User: A phenylalanine sits on the last strand of this bacterial MoaD/ThiS family protein, among other aromatic and charged side chains. How does a minibinder fare against that site?

Target sequence: MQVKVRFYGFVQDVVGPTPQSVELPDGGTLRNLFELLAERLGERLRERLFNRAGELETNVRIFIGDSQASSLEESLGEGERNPAEVKVFVLLATAGG

Starting binder: SSSRMTLKETMQQLAAGAMREVIKEHRGNLTLKIAAESLKEKFVEYYNLPVEPVKGKKGKLDVAIYGDKKYEDKLHQQNLKELIEKVKANQ

Folding the sequences together gives this model.
Amino acid sequence: MQVKVRFYGFVQDVVGPTPQSVELPDGGTLRNLFELLAERLGERLRERLFNRAGELETNVRIFIGDSQASSLEESLGEGERNPAEVKVFVLLATAGG
Amino acid sequence: SSSRMTLKETMQQLAAGAMREVIKEHRGNLTLKIAAESLKEKFVEYYNLPVEPVKGKKGKLDVAIYGDKKYEDKLHQQNLKELIEKVKANQ
């Protein structure tokens, strides 16, 4: 399945403004998606999005369409549907709460 | 403040963060015109945000979403003068 990814905020120096398009197996997860993107775009992307334990940094928000993803293990969909566009926001400061 | 944020709220948080950075960068030399110009550069060209600053009433700087009808409402109004004073007090 073809997944389009747009990046917003404090990540543009790593990825640039152009949306990324990634081919995933059916049932592929957000984790699979970002591993492929890190291979394509480099370790700076991984370092911007994840802490040393491999968890999302608290200033990163990921949306599948209009819905915020709850974990990296969330599936992007299976063979009958194309997933909505994935949007990745990297905020400038950690939220106070 | 509940379990999840909407896409609009996330864009609002990013815009608010960008506003704070612009105010810090200009440290007391900030006019409404300079703020609008600097924010437009950061929002659109640097952060890829579909928003732009617009003039608000009585020294406020509004942020408007454009290019998406779902988000044509103003994101947030900032009292630019009050925010500048907060930044100065915390220097």
């Amino acid at each position: 399945m073809q997944v389009k990814v747009r990046f917003y905020g404090f990540v543009q120096d790593v990825v640039g403004p152009t949306p990324q398009s990634v081919e995933l197996p059916d049932g592929g997860t957000l984790r699979n998606l970002f591993e492929l993107l890190a291979e394509r775009l480099g370790e700076r992307l991984r370092e911007r999005l994840f802490n040393r334990a491999g968890e999302l940094e608290t200033n990163v928000r990921i949306f599948i369409g209009d819905s915020q993803a709850s974990s990296l293990e969330e599936s992007l969909g299976e063979g009958e549907r194309n997933p909505a566009e994935v949007k990745v926001f990297v905020l400038l400061a950690t939220a106070g709460g | 403040s509940s379990s999840r944020m909407t896409l609009k709220e996330t864009m609002q948080q990013l815009a608010a963060g960008a506003m704070r950075e612009v105010i810090k960068e200009h440290r007391g030399n900030l006019t409404l015109k300079i703020a609008a110009e600097s924010l437009k550069e950061k929002f659109v060209e640097y952060y890829n945000l579909p928003v732009e600053p617009v003039k608000g009433k009585k020294g406020k700087l509004d942020v408007a979403i454009y290019g998406d009808k779902k988000y044509e409402d103003k994101l947030h109004q900032q009292n630019l003068k009050e925010l500048i004073e907060k930044v100065k007090a915390n220097q």

Model: The starting binder has no reliable modeled placement. All effects on binding here are estimated from computed structures, with no experimental test. Each variant carries replacements in the binder and is compared with the reference, the best design so far.

User: Explain what L7M and Y46K do to binding.

Model: They enhance predicted binding, and this variant becomes the reference. The binder now has a defined position, with M7 in its first helix resting against the target's F63, K87 and F89. K46, in the second helix, makes no consistent contact. Methionine's flexible, nonpolar chain suits an aromatic patch, but neither replacement can be credited alone.

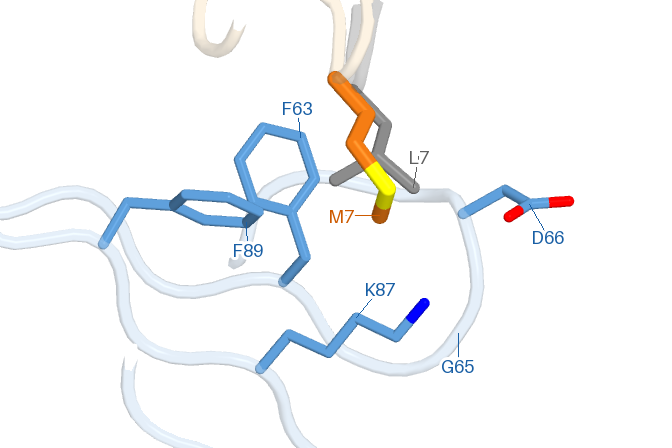
L7M beside target F63, D66, K87 and F89, with the old side chain gray, the new one orange and target residues blue. These views use one predicted model apiece and draw its polar contacts as dashes; only those that persist from model to model count as bonds in the text.

User: Is the combination of Q13W, L14F and A18E an upgrade?

Model: No, a large predicted downgrade. In the reference's first helix, L14 lies against the target's G9 and L91, while Q13 grazes target L91 and A18 grazes target L92. The variant has no reliable placement. Two bulky rings and a new charge may fit poorly along these leucines, though their effects cannot be separated.

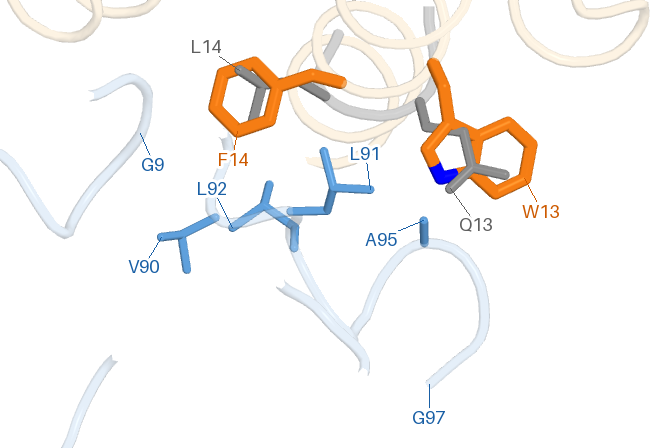
L14F and Q13W near target G9, V90, L91 and L92.

User: Is binding impaired by A18V, Y47S and N48I?

Model: Yes, severely in the prediction. The binder's Y47, in the second helix, covers the target's F10 and L92. Its loop neighbor N48 brushes target Q12, and A18 brushes target L92. Afterward the complex is unresolved. Trading a broad ring for serine plausibly removes useful packing, but the other replacements may contribute.

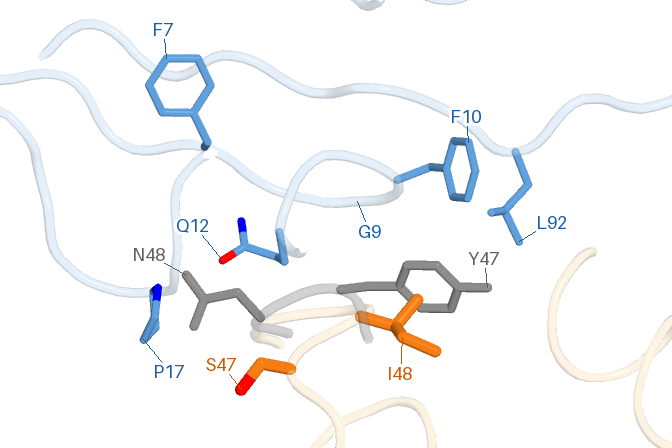
Y47S and N48I, overlaid on the reference pose, near target F10, Q12 and L92.

User: With T10I, E21D and K46S, would you call the result a stronger or weaker binder?

Model: Much weaker, as modeled. T10 in the binder's first helix meets the target's R61, F63 and F89, E21 only skims target L92, and K46 has no regular partner. Isoleucine might seem suited to the phenylalanines, yet the variant finds no dependable position. Its extra bulk or missing hydroxyl could matter, as could either accompanying replacement.

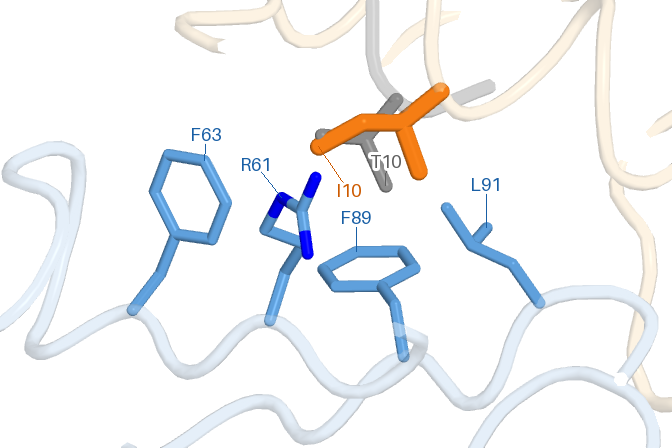
T10I beside target R61, F63, F89 and L91.

User: Explain what K40R does to binding.

Model: It sharply impairs predicted binding. K40 sits in the binder's second helix without a lasting target contact, and arginine keeps its charge, yet the placement becomes uncertain. The contacts offer no explanation.

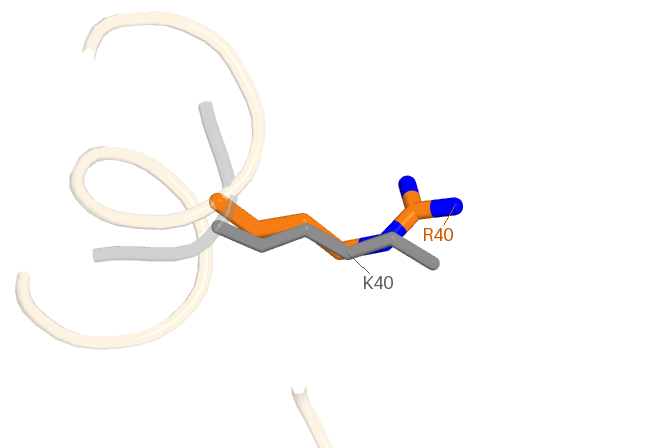
K40R, with no target residue close enough to draw.

User: Is R20K an upgrade?

Model: No, it is computed to be a major downgrade. R20, in the binder's first helix, leans on the target's T94, while the lysine variant has no settled position. Lysine preserves the charge but lacks arginine's flat guanidinium group, which may provide a better packing surface.

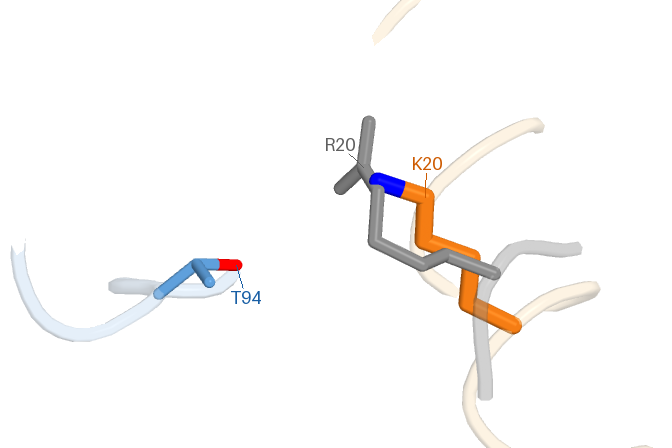
R20K beside target T94.

User: Is binding impaired by E21W?

Model: Yes, predicted binding falls steeply. The binder's E21 only just reaches the target's L92. Tryptophan could in principle cover that leucine, but no convincing complex forms. So slight an original contact says little about why.

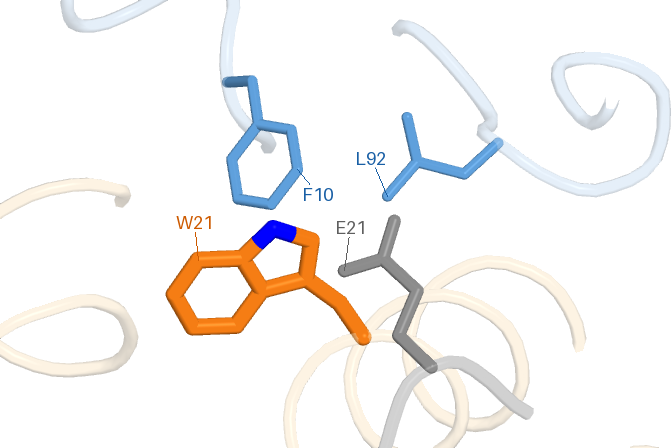
E21W near target F10 and L92.

User: Would R4K with Y47F make a stronger or weaker binder?

Model: A far weaker one is expected. R4, in the binder's opening loop, lies along the target's Q68 and S70, and Y47 rests on target F10 and L92. Neither contact can be assigned in the poorly placed variant. Both replacements are conservative, so the guanidinium, the hydroxyl or both may matter.

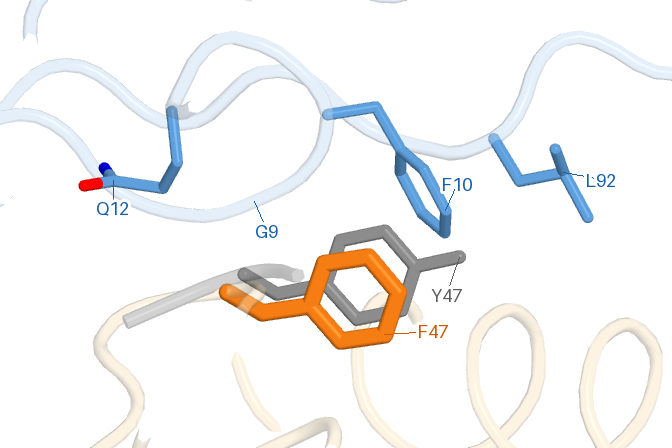
Y47F near target G9, F10, Q12 and L92.

User: Explain what M7E does to binding.

Model: It greatly impairs modeled binding. The binder's M7 nestles among the target's F63, K87 and F89, and with glutamate the defined placement disappears. Although an acid could pair with that lysine, burying a charge against phenylalanine rings probably costs more than it returns.

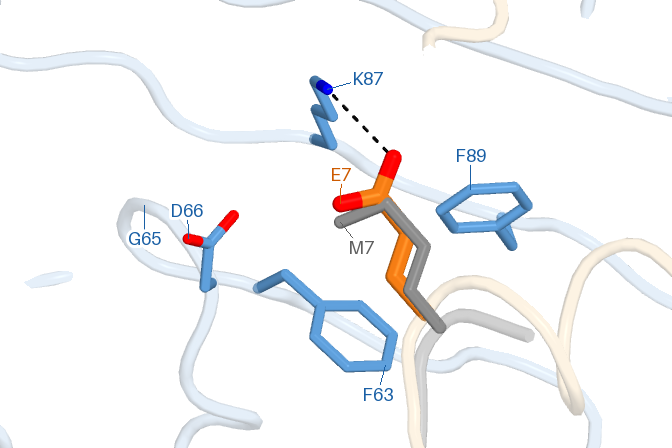
M7E beside target F63, D66, K87 and F89.

User: Is L14Q an upgrade?

Model: No, a steep downgrade in the prediction. The binder's L14 fits against the target's G9 and L91, whereas the glutamine variant cannot be placed with confidence. Glutamine is similar in size, which suggests that this spot favors a nonpolar side chain.

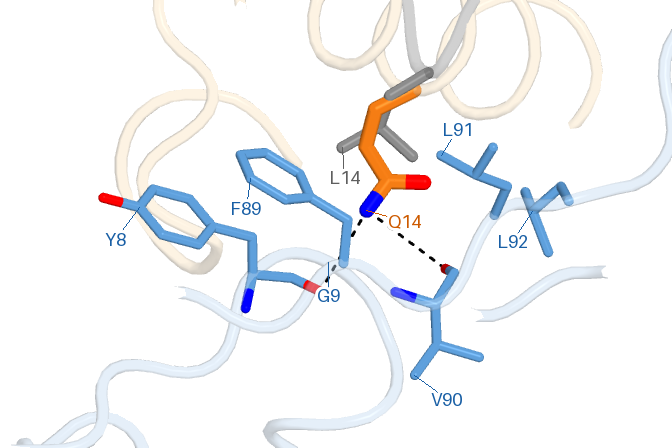
L14Q near target G9, F89, L91 and L92.

User: Is binding impaired by L14A?

Model: Yes, heavily, according to the model. The same packing on the target's G9 and L91 gives way to an undefined complex. Alanine is nonpolar but short, so together with the glutamine result, this suggests the position needs both hydrophobicity and reach.

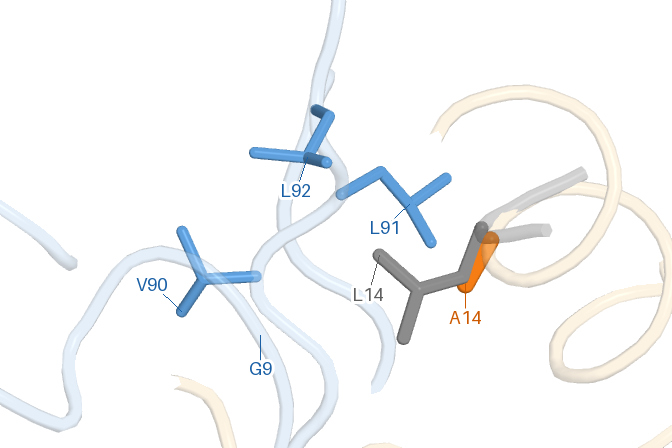
L14A near target G9, V90, L91 and L92.

User: If P50Y were made, would the binder be stronger or weaker?

Model: Much stronger by prediction, and this variant becomes the reference. Neither proline nor tyrosine at this position in the binder's first strand keeps a contact with the target. Instead, the binder shifts. Its Y47 leaves target F10 and gains target L91, its N48 settles against target F10, and its D73 meets target Y8. Proline restricts the backbone and lacks an amide hydrogen, so replacing it may let the strand and adjoining loop sit differently.

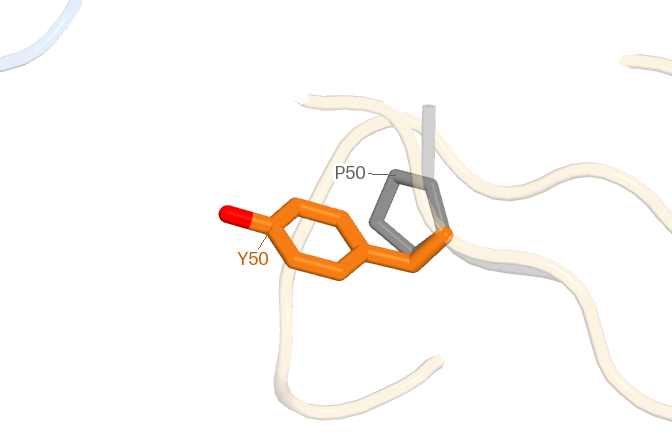
P50Y, with the old binder overlaid on the new pose and no target residue close enough to draw.

User: Explain what S3H, M7L and E72K do to binding.

Model: They enhance predicted binding, and all three carry forward into the new reference. Like methionine, the binder's L7 packs against the target's F63, K87 and F89 and forms a backbone-to-backbone hydrogen bond with target D66. Binder loop positions 3 and 72 have no persistent contact before or after, so the contacts leave the gain unexplained. Leucine's return does show that methionine is dispensable in this setting.

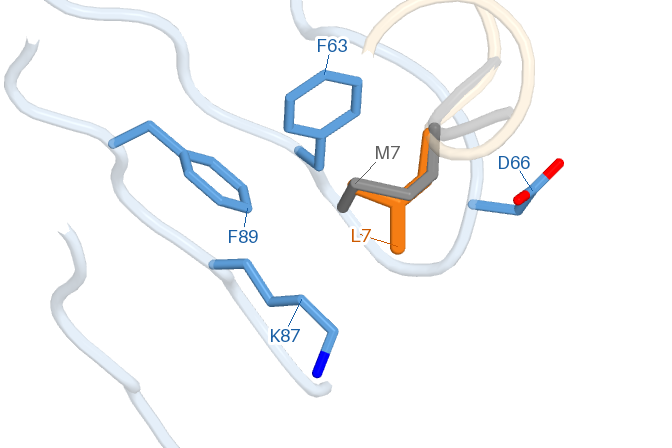
M7L beside target F63, D66, K87 and F89.

User: Is the set T10S, M11Q and N48F an upgrade?

Model: No, the model marks it as a severe downgrade. In the reference, binder T10 touches the target's F63 and binder M11 touches its F89. The binder's N48 lies against target G9 and F10 and hydrogen-bonds to the G9 backbone. The variant has no trustworthy placement. Serine drops a methyl, glutamine adds polarity and phenylalanine cannot make that hydrogen bond, so each is a plausible cause.

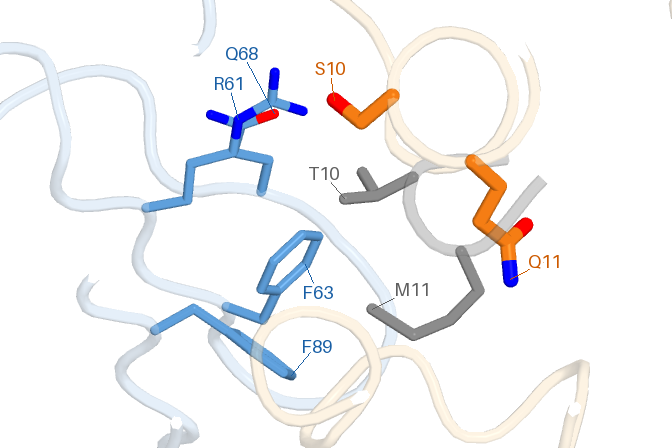
T10S and M11Q, overlaid on the reference pose, near target R61, F63, Q68 and F89.

User: Is binding impaired by L14R and D73E?

Model: Yes, the predicted loss is large. The binder's R14 still touches target L91, but brings positive charge close to target R61. In a binder loop, D73 forms a salt bridge with target R6 and both packs against and hydrogen-bonds to target Y8. E73 keeps these, presses on R6 and adds a salt bridge to target K87, but also approaches the target's acidic E85. Repulsion at either position may outweigh the added pairing.

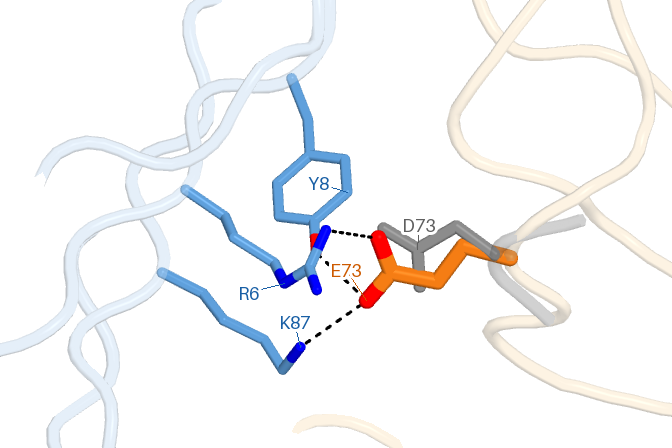
D73E beside target R6, Y8 and K87.

User: Would R4Y with L7R give a stronger or weaker binder?

Model: Far weaker, as computed. The binder's R4 hydrogen-bonds to target S70 and forms a salt bridge with target E74, whereas Y4 merely rests on S70. Binder R7 keeps leucine's contacts and adds packing and a salt bridge with target D66, but the backbone hydrogen bond between binder M5 and target Q68 is lost. The new charge pair may not repay those losses or the placing of a charge beside aromatic rings.

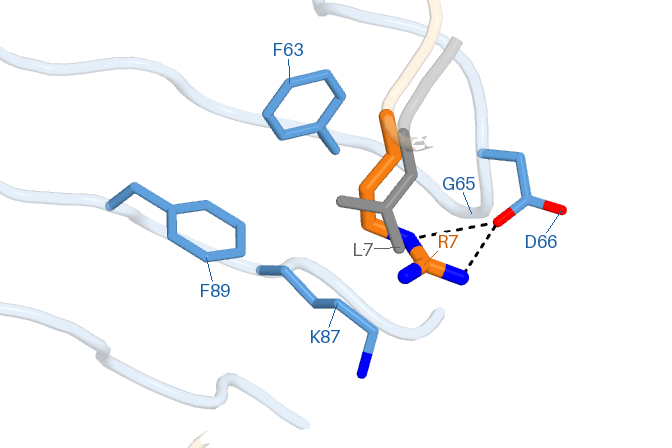
L7R beside target F63, D66, K87 and F89.

User: Which design comes out best, and what does this target want?

Model: The best differs from the start by S3H, Y46K, P50Y and E72K. Its modeled interface is confident, and its predicted binding is far better than the starting binder's.

Final binder: SSHRMTLKETMQQLAAGAMREVIKEHRGNLTLKIAAESLKEKFVEKYNLYVEPVKGKKGKLDVAIYGDKKYKDKLHQQNLKELIEKVKANQ

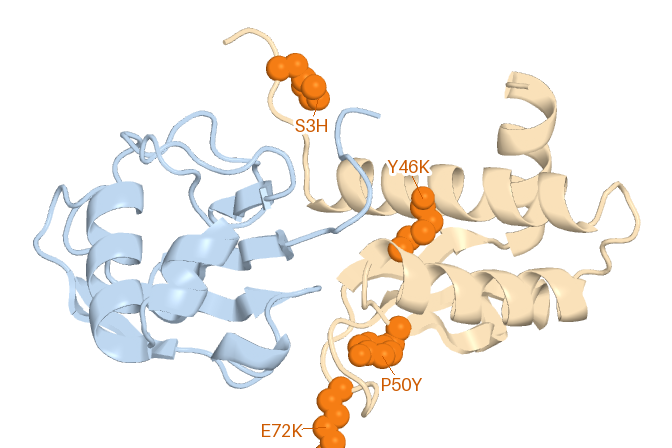
The whole final complex, with the target pale blue, the binder pale orange and side chains that differ from the start as orange spheres.

The predictions favor nonpolar cover for the target's F63, F89 and L91. On the binder, that means leucine or methionine at 7 and leucine at 14, supported by T10, M11 and Y47. Binder L49 and L75, never varied, extend the packing across target Y8 and F89.

Around that core, the models favor matched polar groups: binder R4 with target S70 and E74, binder D73 with target R6 and Y8, and binder N48 with the target's G9 backbone. These side chains were changed only in combinations, so their individual worth is uncertain. The binder's backbone also hydrogen-bonds through M5 to target Q68, through L7 to target D66 and through G67 to target Q12.

The predictions favor tyrosine over proline at binder position 50, even without direct contact, and keeping R20, E21 and K40. They argue against charge at 7, small or polar side chains at 14, and extra salt bridges that come with nearby like charges or lost hydrogen bonds.